Interviewer: The target is a DUF1858 domain-containing protein from the Terrabacteria group, possibly just one domain of it: MIEIDADATIYQIVKDYPVIKEIMVELGFKDILKPGLLQSVGRIMSINKGCSMKNIPIIEAQNVFKANGFYLRIQD

The starting binder is a nanobody, numbered sequentially along its chain: QVQLVESGGGLVQAGGSLRLSCAASGRTSSIVAGGWFRQAPGKERESVAAIRWDDGLTHYADSVKGRFTISRDNSKNTVYLQMNSLKPEDTAVYYCAALALDYGGRTIFKAYWGQGTQVTVSS

A model of the two together, with the target as the first chain:
């Protein structure tokens, strides 16, 4: 299973693994993934931060990633 | 939802300065990030700067680092772009963008755009 840091920038994880883009659309990150915004706001936002801001338990994101062959690493 | 209006554009000589403002209205408490983009004639829109609303973390395009500064005033719901040492290649329509929380749906963030303001830098 491929490991992804929940605190990595959205820009970096999509650059490293483009297939993650579809997983993140499923999680509700659609607009930040659009070209201009990915290269700007995507460099200062992470999956962990986005979930925290909307009060979404990060474990829910982790389960979606796991179903797609990725382990979303969460630091306590 | 969120409406954005840019101002502060204009004509300036190379080496000069301009300060752009982007006033937000509507559900402004939901804004989580702001940004500036620009588009020159015949070119694609490119990112210039972004700022995270809660702690002020910024990112700049390499072409503007050291010359441009993005900031925000949460009490006025306004994003600023201070543009110093302007060059003719900075000539473009500048657009403000905001990323806001979408409380009513499965989308975590929703993007909003302003109408643009023209910046022209003469040599």
């Amino acid at each position: 299973m491929i490991e992804i840091d929940a605190d990595a920038t959205i820009y970096q994880i999509v650059k490293d693994y483009p297939v993650i883009k579809e997983i993140m659309v499923e999680l509700g990150f659609k607009d930040i993934l659009k070209p201009g915004l990915l290269q700007s706001v995507g460099r200062i936002m992470s999956i962990n931060k986005g979930c925290s801001m909307k009060n979404i338990p990060i474990i829910e994101a982790q389960n979606v990633f796991k179903a797609n062959g990725f382990y979303l690493r969460i630091q306590d | 939802q969120v409406q954005l209006v840019e101002s502060g554009g204009g004509l300036v000589q190379a080496g000069g300065s301009l300060r752009l403002s982007c006033a937000a209205s509507g559900r402004t408490s939901s804004i989580v990030a702001g940004g500036w983009f620009r588009q020159a004639p015949g070119k694609e829109r490119e990112s210039v700067a972004a700022i995270r609303w809660d702690d002020g973390l910024t990112h700049y395009a390499d072409s503007v680092k050291g010359r441009f500064t993005i900031s925000r005033d949460n009490s006025k719901n306004t994003v600023y772009l201070q543009m110093n040492s302007l060059k003719p290649e900075d000539t473009a329509v500048y657009y403000c963008a905001a990323l806001a929380l979408d409380y009513g749906g499965r989308t975590i963030f929703k993007a909003y755009w302003g109408q643009g303001t023209q910046v022209t830098v003469s040599s």

Where is the site?

Designer: It spans helices and loops on the target, with hydrophobic residues such as Phe29, Ile32, Val41, Ile44 and Met53 alongside the charged Asp31, Arg43, Lys49 and Lys54. All structures and binding outcomes here are computed, not measured.

Interviewer: Each round is compared with the working design, the best so far. The binder's Ala50, in CDR2, rests against the target's Ser40 and Val41. Is predicted binding tighter or looser after p.Ala50Phe?

Designer: Looser, so Ala50 stays. Phenylalanine meets the same residues, but the binder's Trp113 loses the target's Leu37, and its Gly105 loses a hydrogen bond to Lys54. The ring probably crowds the interface.

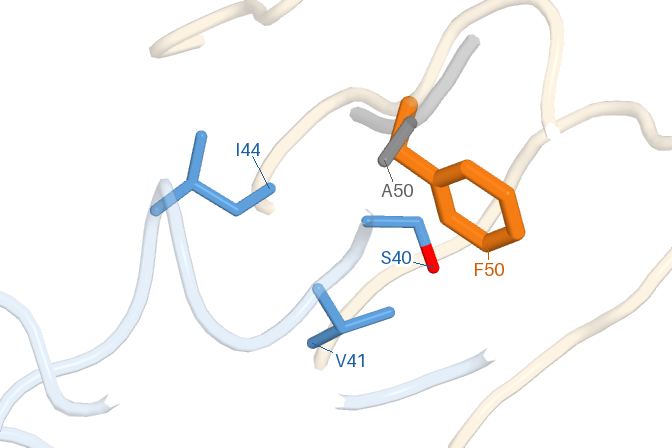
The p.Ala50Phe site near target Ser40, Val41 and Ile44, with the old side chain gray, the new one orange and target residues blue. Only one of the repeated predictions is pictured each time, with dashes for its possible hydrogen bonds; some don't hold up in repeat predictions, and the text doesn't count them.

Interviewer: Leu99, in CDR3, contacts the target's Ile32. What does p.Leu99Arg do to predicted affinity?

Designer: Lowers it sharply, and Leu99 stays. No reliable bound arrangement emerges, plausibly because a charge is costly to bury against this hydrophobic patch.

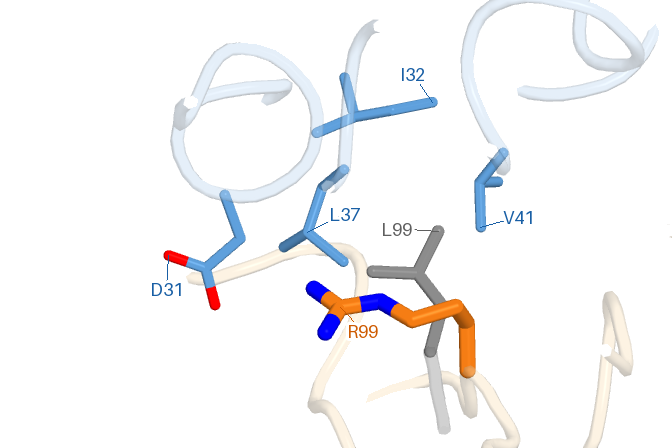
Substitution p.Leu99Arg with target Asp31, Ile32, Leu37 and Val41.

Interviewer: Asp102, in CDR3, has a backbone hydrogen bond with the target's Lys54. Characterize the effect of p.Asp102Ala.

Designer: Neutral: modelled binding is essentially unaltered, so we keep Asp102. Alanine only grazes Lys54, suggesting that neither the bond nor the negative charge is essential.

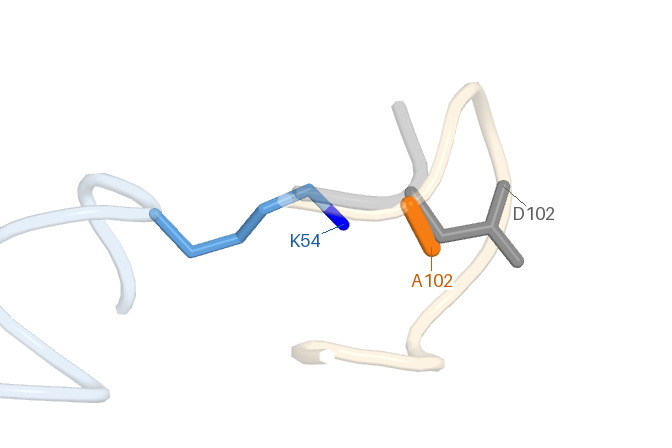
Substitution p.Asp102Ala beside target Lys54.

Interviewer: Ala97, at the base of CDR3, has no consistent target contact. Tighter or looser after p.Ala97Ser?

Designer: Neither, in the prediction, and Ala97 remains. Serine makes no lasting contact either, so its hydroxyl seems to have nothing to offer.

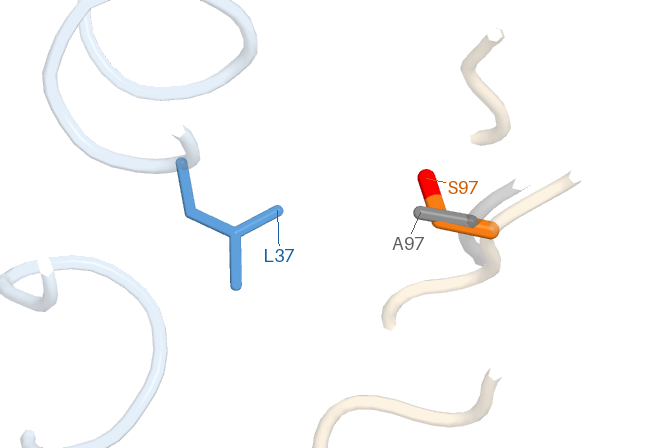
Substitution p.Ala97Ser with target Leu37.

Interviewer: Trp53, in CDR2, also lacks a stable contact. What does p.Trp53Ile do to affinity?

Designer: Nothing meaningful; predicted affinity holds steady, and Trp53 stays. Isoleucine is equally disengaged, so the large ring appears unimportant for recognition.

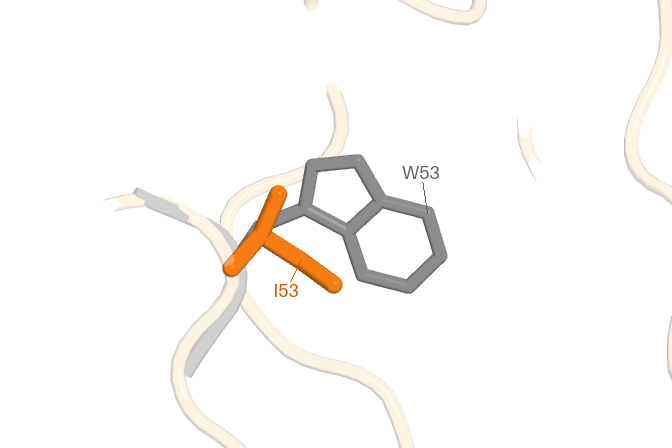
Substitution p.Trp53Ile, with no target residue close enough to draw.

Interviewer: Arg52, in CDR2, hydrogen-bonds to the backbone of the target's Ile44 and lies against Ile44, Met45 and the like-charged Lys49. How would you characterize p.Arg52Glu?

Designer: Unfavorable: predicted binding suffers, so Arg52 stays. The glutamate variant has no dependable placement on the target. An opposite charge near Lys49 looks attractive, but glutamate is shorter and cannot donate arginine's hydrogen bond, which may matter more.

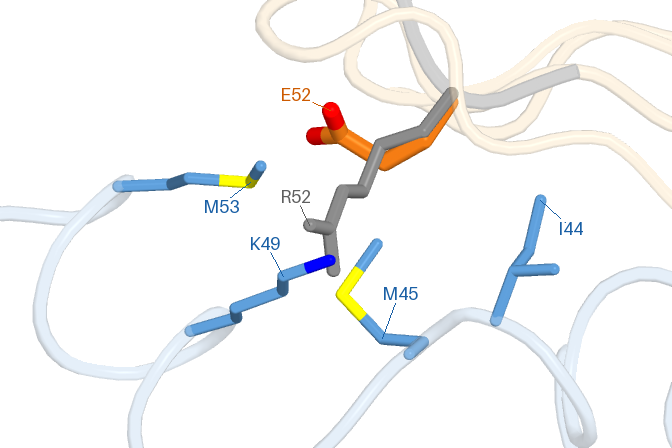
Substitution p.Arg52Glu among target Ile44, Met45, Lys49 and Met53.

Interviewer: Thr58, in CDR2, just brushes the target's Ile44. Tighter or looser after p.Thr58Ile?

Designer: Neither, really, as computed, so it is not adopted. Isoleucine also just brushes Ile44. Elsewhere, the binder's Phe109 gains a backbone hydrogen bond to the target's Gly28 while its Asp102 and Gly105 lose theirs to Lys54, with no apparent net benefit.

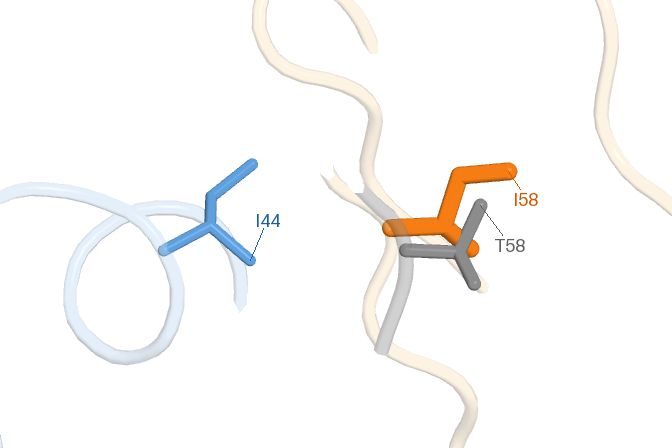
Substitution p.Thr58Ile near target Ile44.

Interviewer: And what does p.Thr58Val do at that same marginal contact?

Designer: Expected affinity holds steady, and Thr58 stays. Valine hardly reaches Ile44 either. This position is probably too peripheral for added hydrophobicity to pay.

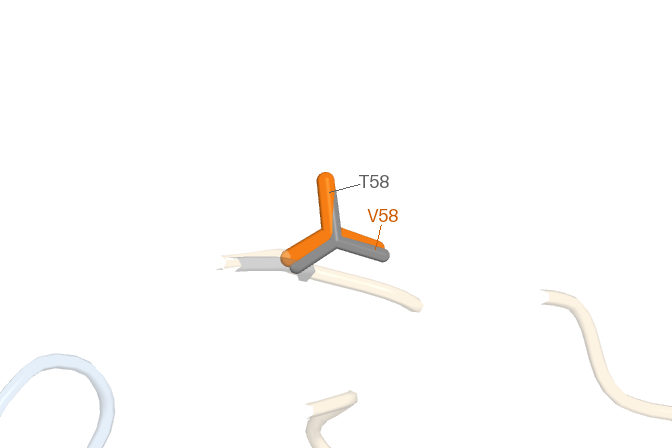
Substitution p.Thr58Val, with no target residue within drawing range.

Interviewer: Back to Leu99, against the target's Ile32. What is the effect of p.Leu99Trp?

Designer: Neutral in the model, so leucine remains. Tryptophan spreads across the target's Phe29, Ile32, Val41 and Met45, but the binder's Phe109 loses Met45 and its Leu101 loses Met53. Gains and losses may cancel. The patch seems to accept hydrophobic bulk far more readily than arginine's charge.

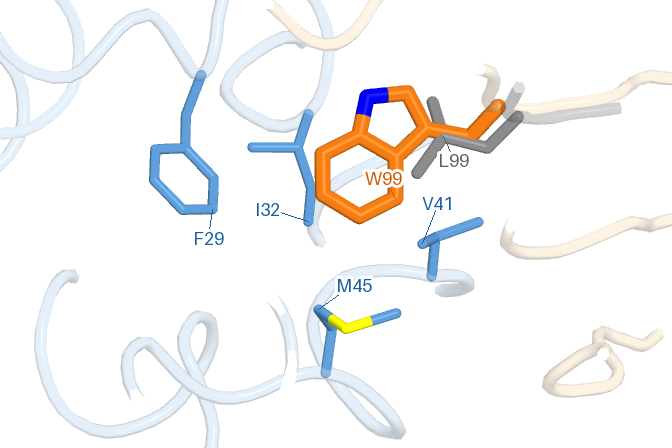
Substitution p.Leu99Trp among target Phe29, Ile32, Val41 and Met45.

Interviewer: Val32, in CDR1, sits against the target's Met53. Tighter or looser after p.Val32Ala?

Designer: Tighter, by prediction, and it enters the working design. Alanine still touches Met53, while the binder's Phe109 now reaches Met53 too and its Ala50 reaches Ile44. The smaller side chain may let the surfaces settle closer.

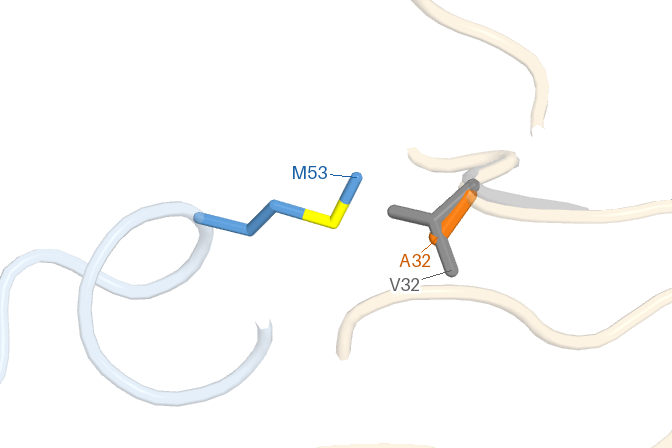
Substitution p.Val32Ala beside target Met53.

Interviewer: His59, in CDR2, leans on the target's Arg43. What does p.His59Gln do to affinity?

Designer: Nothing meaningful is predicted, so His59 stays. Glutamine keeps that contact, although the binder's Ala50 loses Ile44. Either polar side chain seems adequate here.

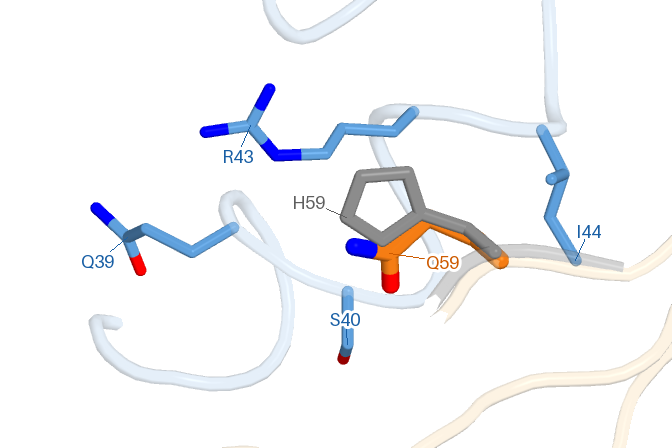
Substitution p.His59Gln with target Gln39, Ser40, Arg43 and Ile44.

Interviewer: In the working design, Ala97 now grazes the target's Leu37. Characterize p.Ala97Gly.

Designer: Neutral: computed binding is about the same, and alanine stays. Glycine has no lasting contact, and the binder's Ala50 again loses Ile44. As with serine, little seems to depend on this position.

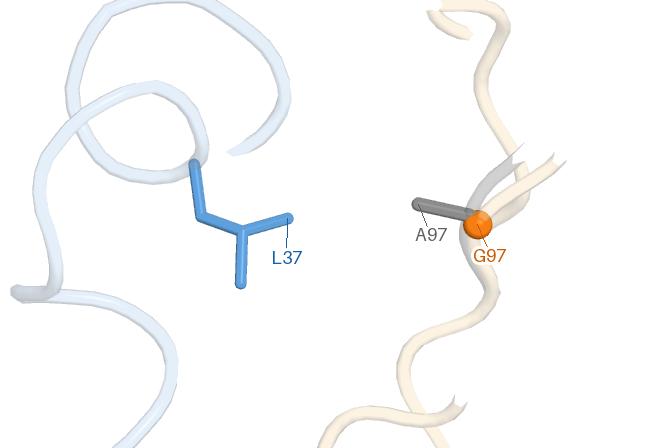
Substitution p.Ala97Gly with target Leu37.

Interviewer: Asp102 still has its backbone hydrogen bond with the target's Lys54. Tighter or looser after p.Asp102Asn?

Designer: Neither is predicted, so we retain Asp102. Asparagine preserves the bond without the charge. Together with alanine, that suggests the acid contributes little.

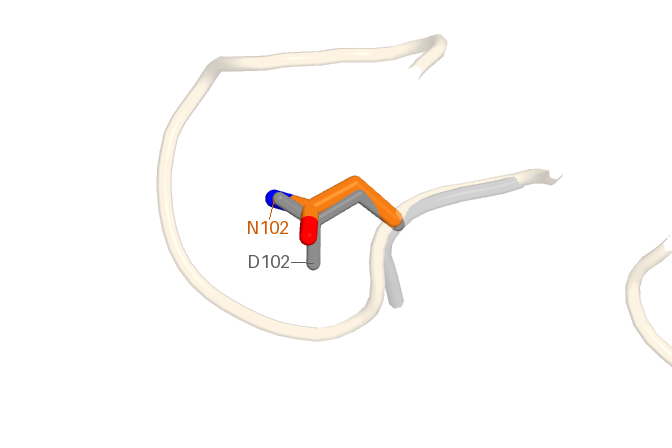
Substitution p.Asp102Asn, with no target residue near enough to show.

Interviewer: Gly105, in CDR3, now only skims the target's Lys54. What does p.Gly105Ile do to affinity?

Designer: Raises it, in the prediction, and it joins p.Val32Ala in the working design. Isoleucine has no consistent target contact, so direct packing doesn't explain the gain. The binder's neighboring Gly104 acquires a backbone hydrogen bond with Lys54; perhaps replacing a flexible glycine steers the loop into a better shape.

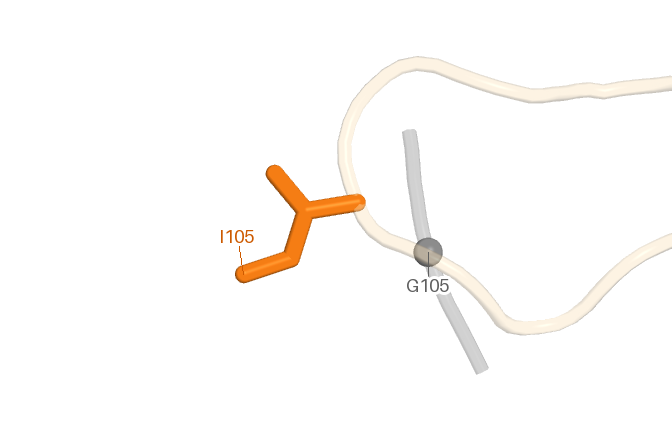
Substitution p.Gly105Ile, with no target residue close enough to draw.

Interviewer: Thr107, in CDR3, has a backbone hydrogen bond with the target's Lys54. How would you characterize p.Thr107Ile?

Designer: Favorable: predicted binding improves, and we carry it forward. Isoleucine keeps the bond and also nestles against Lys54, while the binder's Phe109 adds contacts with Ile32 and Lys54. Some packing on the target's Ser40, Met45 and Met53 is lost. Lysine's long hydrocarbon stem probably suits isoleucine better than the more polar threonine.

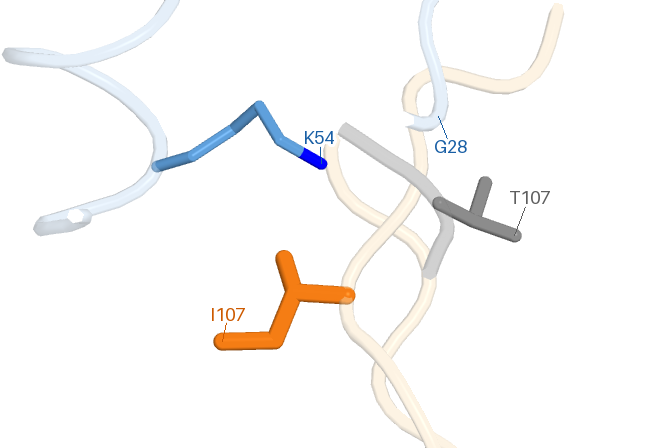
Substitution p.Thr107Ile with target Gly28 and Lys54.

Interviewer: Ile108, in CDR3, lies against the target's Gly28. Tighter or looser after p.Ile108Glu?

Designer: Neither, really, in the model, so Ile108 stays. Glutamate keeps the Gly28 contact. The position may be exposed enough to leave a charge in water.

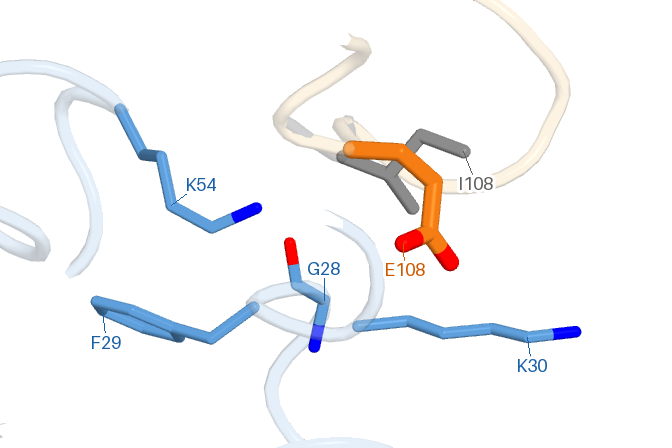
Substitution p.Ile108Glu with target Gly28, Phe29, Lys30 and Lys54.

Interviewer: Which design is best overall?

Designer: The one carrying p.Val32Ala+p.Gly105Ile+p.Thr107Ile, predicted to bind far better than the start, with a confidently modelled interface: QVQLVESGGGLVQAGGSLRLSCAASGRTSSIAAGGWFRQAPGKERESVAAIRWDDGLTHYADSVKGRFTISRDNSKNTVYLQMNSLKPEDTAVYYCAALALDYGIRIIFKAYWGQGTQVTVSS

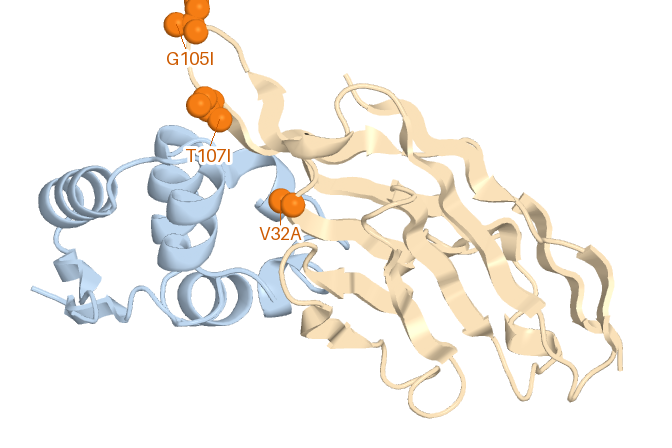
The final complex, with the target pale blue, the binder pale orange and side chains that differ from the start as orange spheres.

Interviewer: What does this target want from a binder?

Designer: The predictions favor hydrophobic cover supported by backbone hydrogen bonds. In CDR3, that means a nonpolar side chain at 99 against the target's Ile32, isoleucine at 107 against Lys54, and isoleucine over glycine at 105, possibly for loop shape. They favor small residues at binder positions 32 and 50, facing Met53 and Ser40 with Val41 respectively, and arginine at 52 bonding to the target's Ile44 backbone.

Other modelled contacts go untested by substitution. The binder's Phe109 covers the target's Phe29, Ile32, Gly50, Met53 and Lys54 and bonds to the Gly28 backbone. Its Asp54 forms a salt bridge with Lys49, its Ala111 has a backbone hydrogen bond with Asp31, and its framework residues Phe37 and Trp113 meet Leu37.

The predictions argue against arginine at binder position 99, glutamate at 52 and a bulky ring at 50, and show little to gain from the substitutions tried at 53, 58, 59, 97, 102 and 108.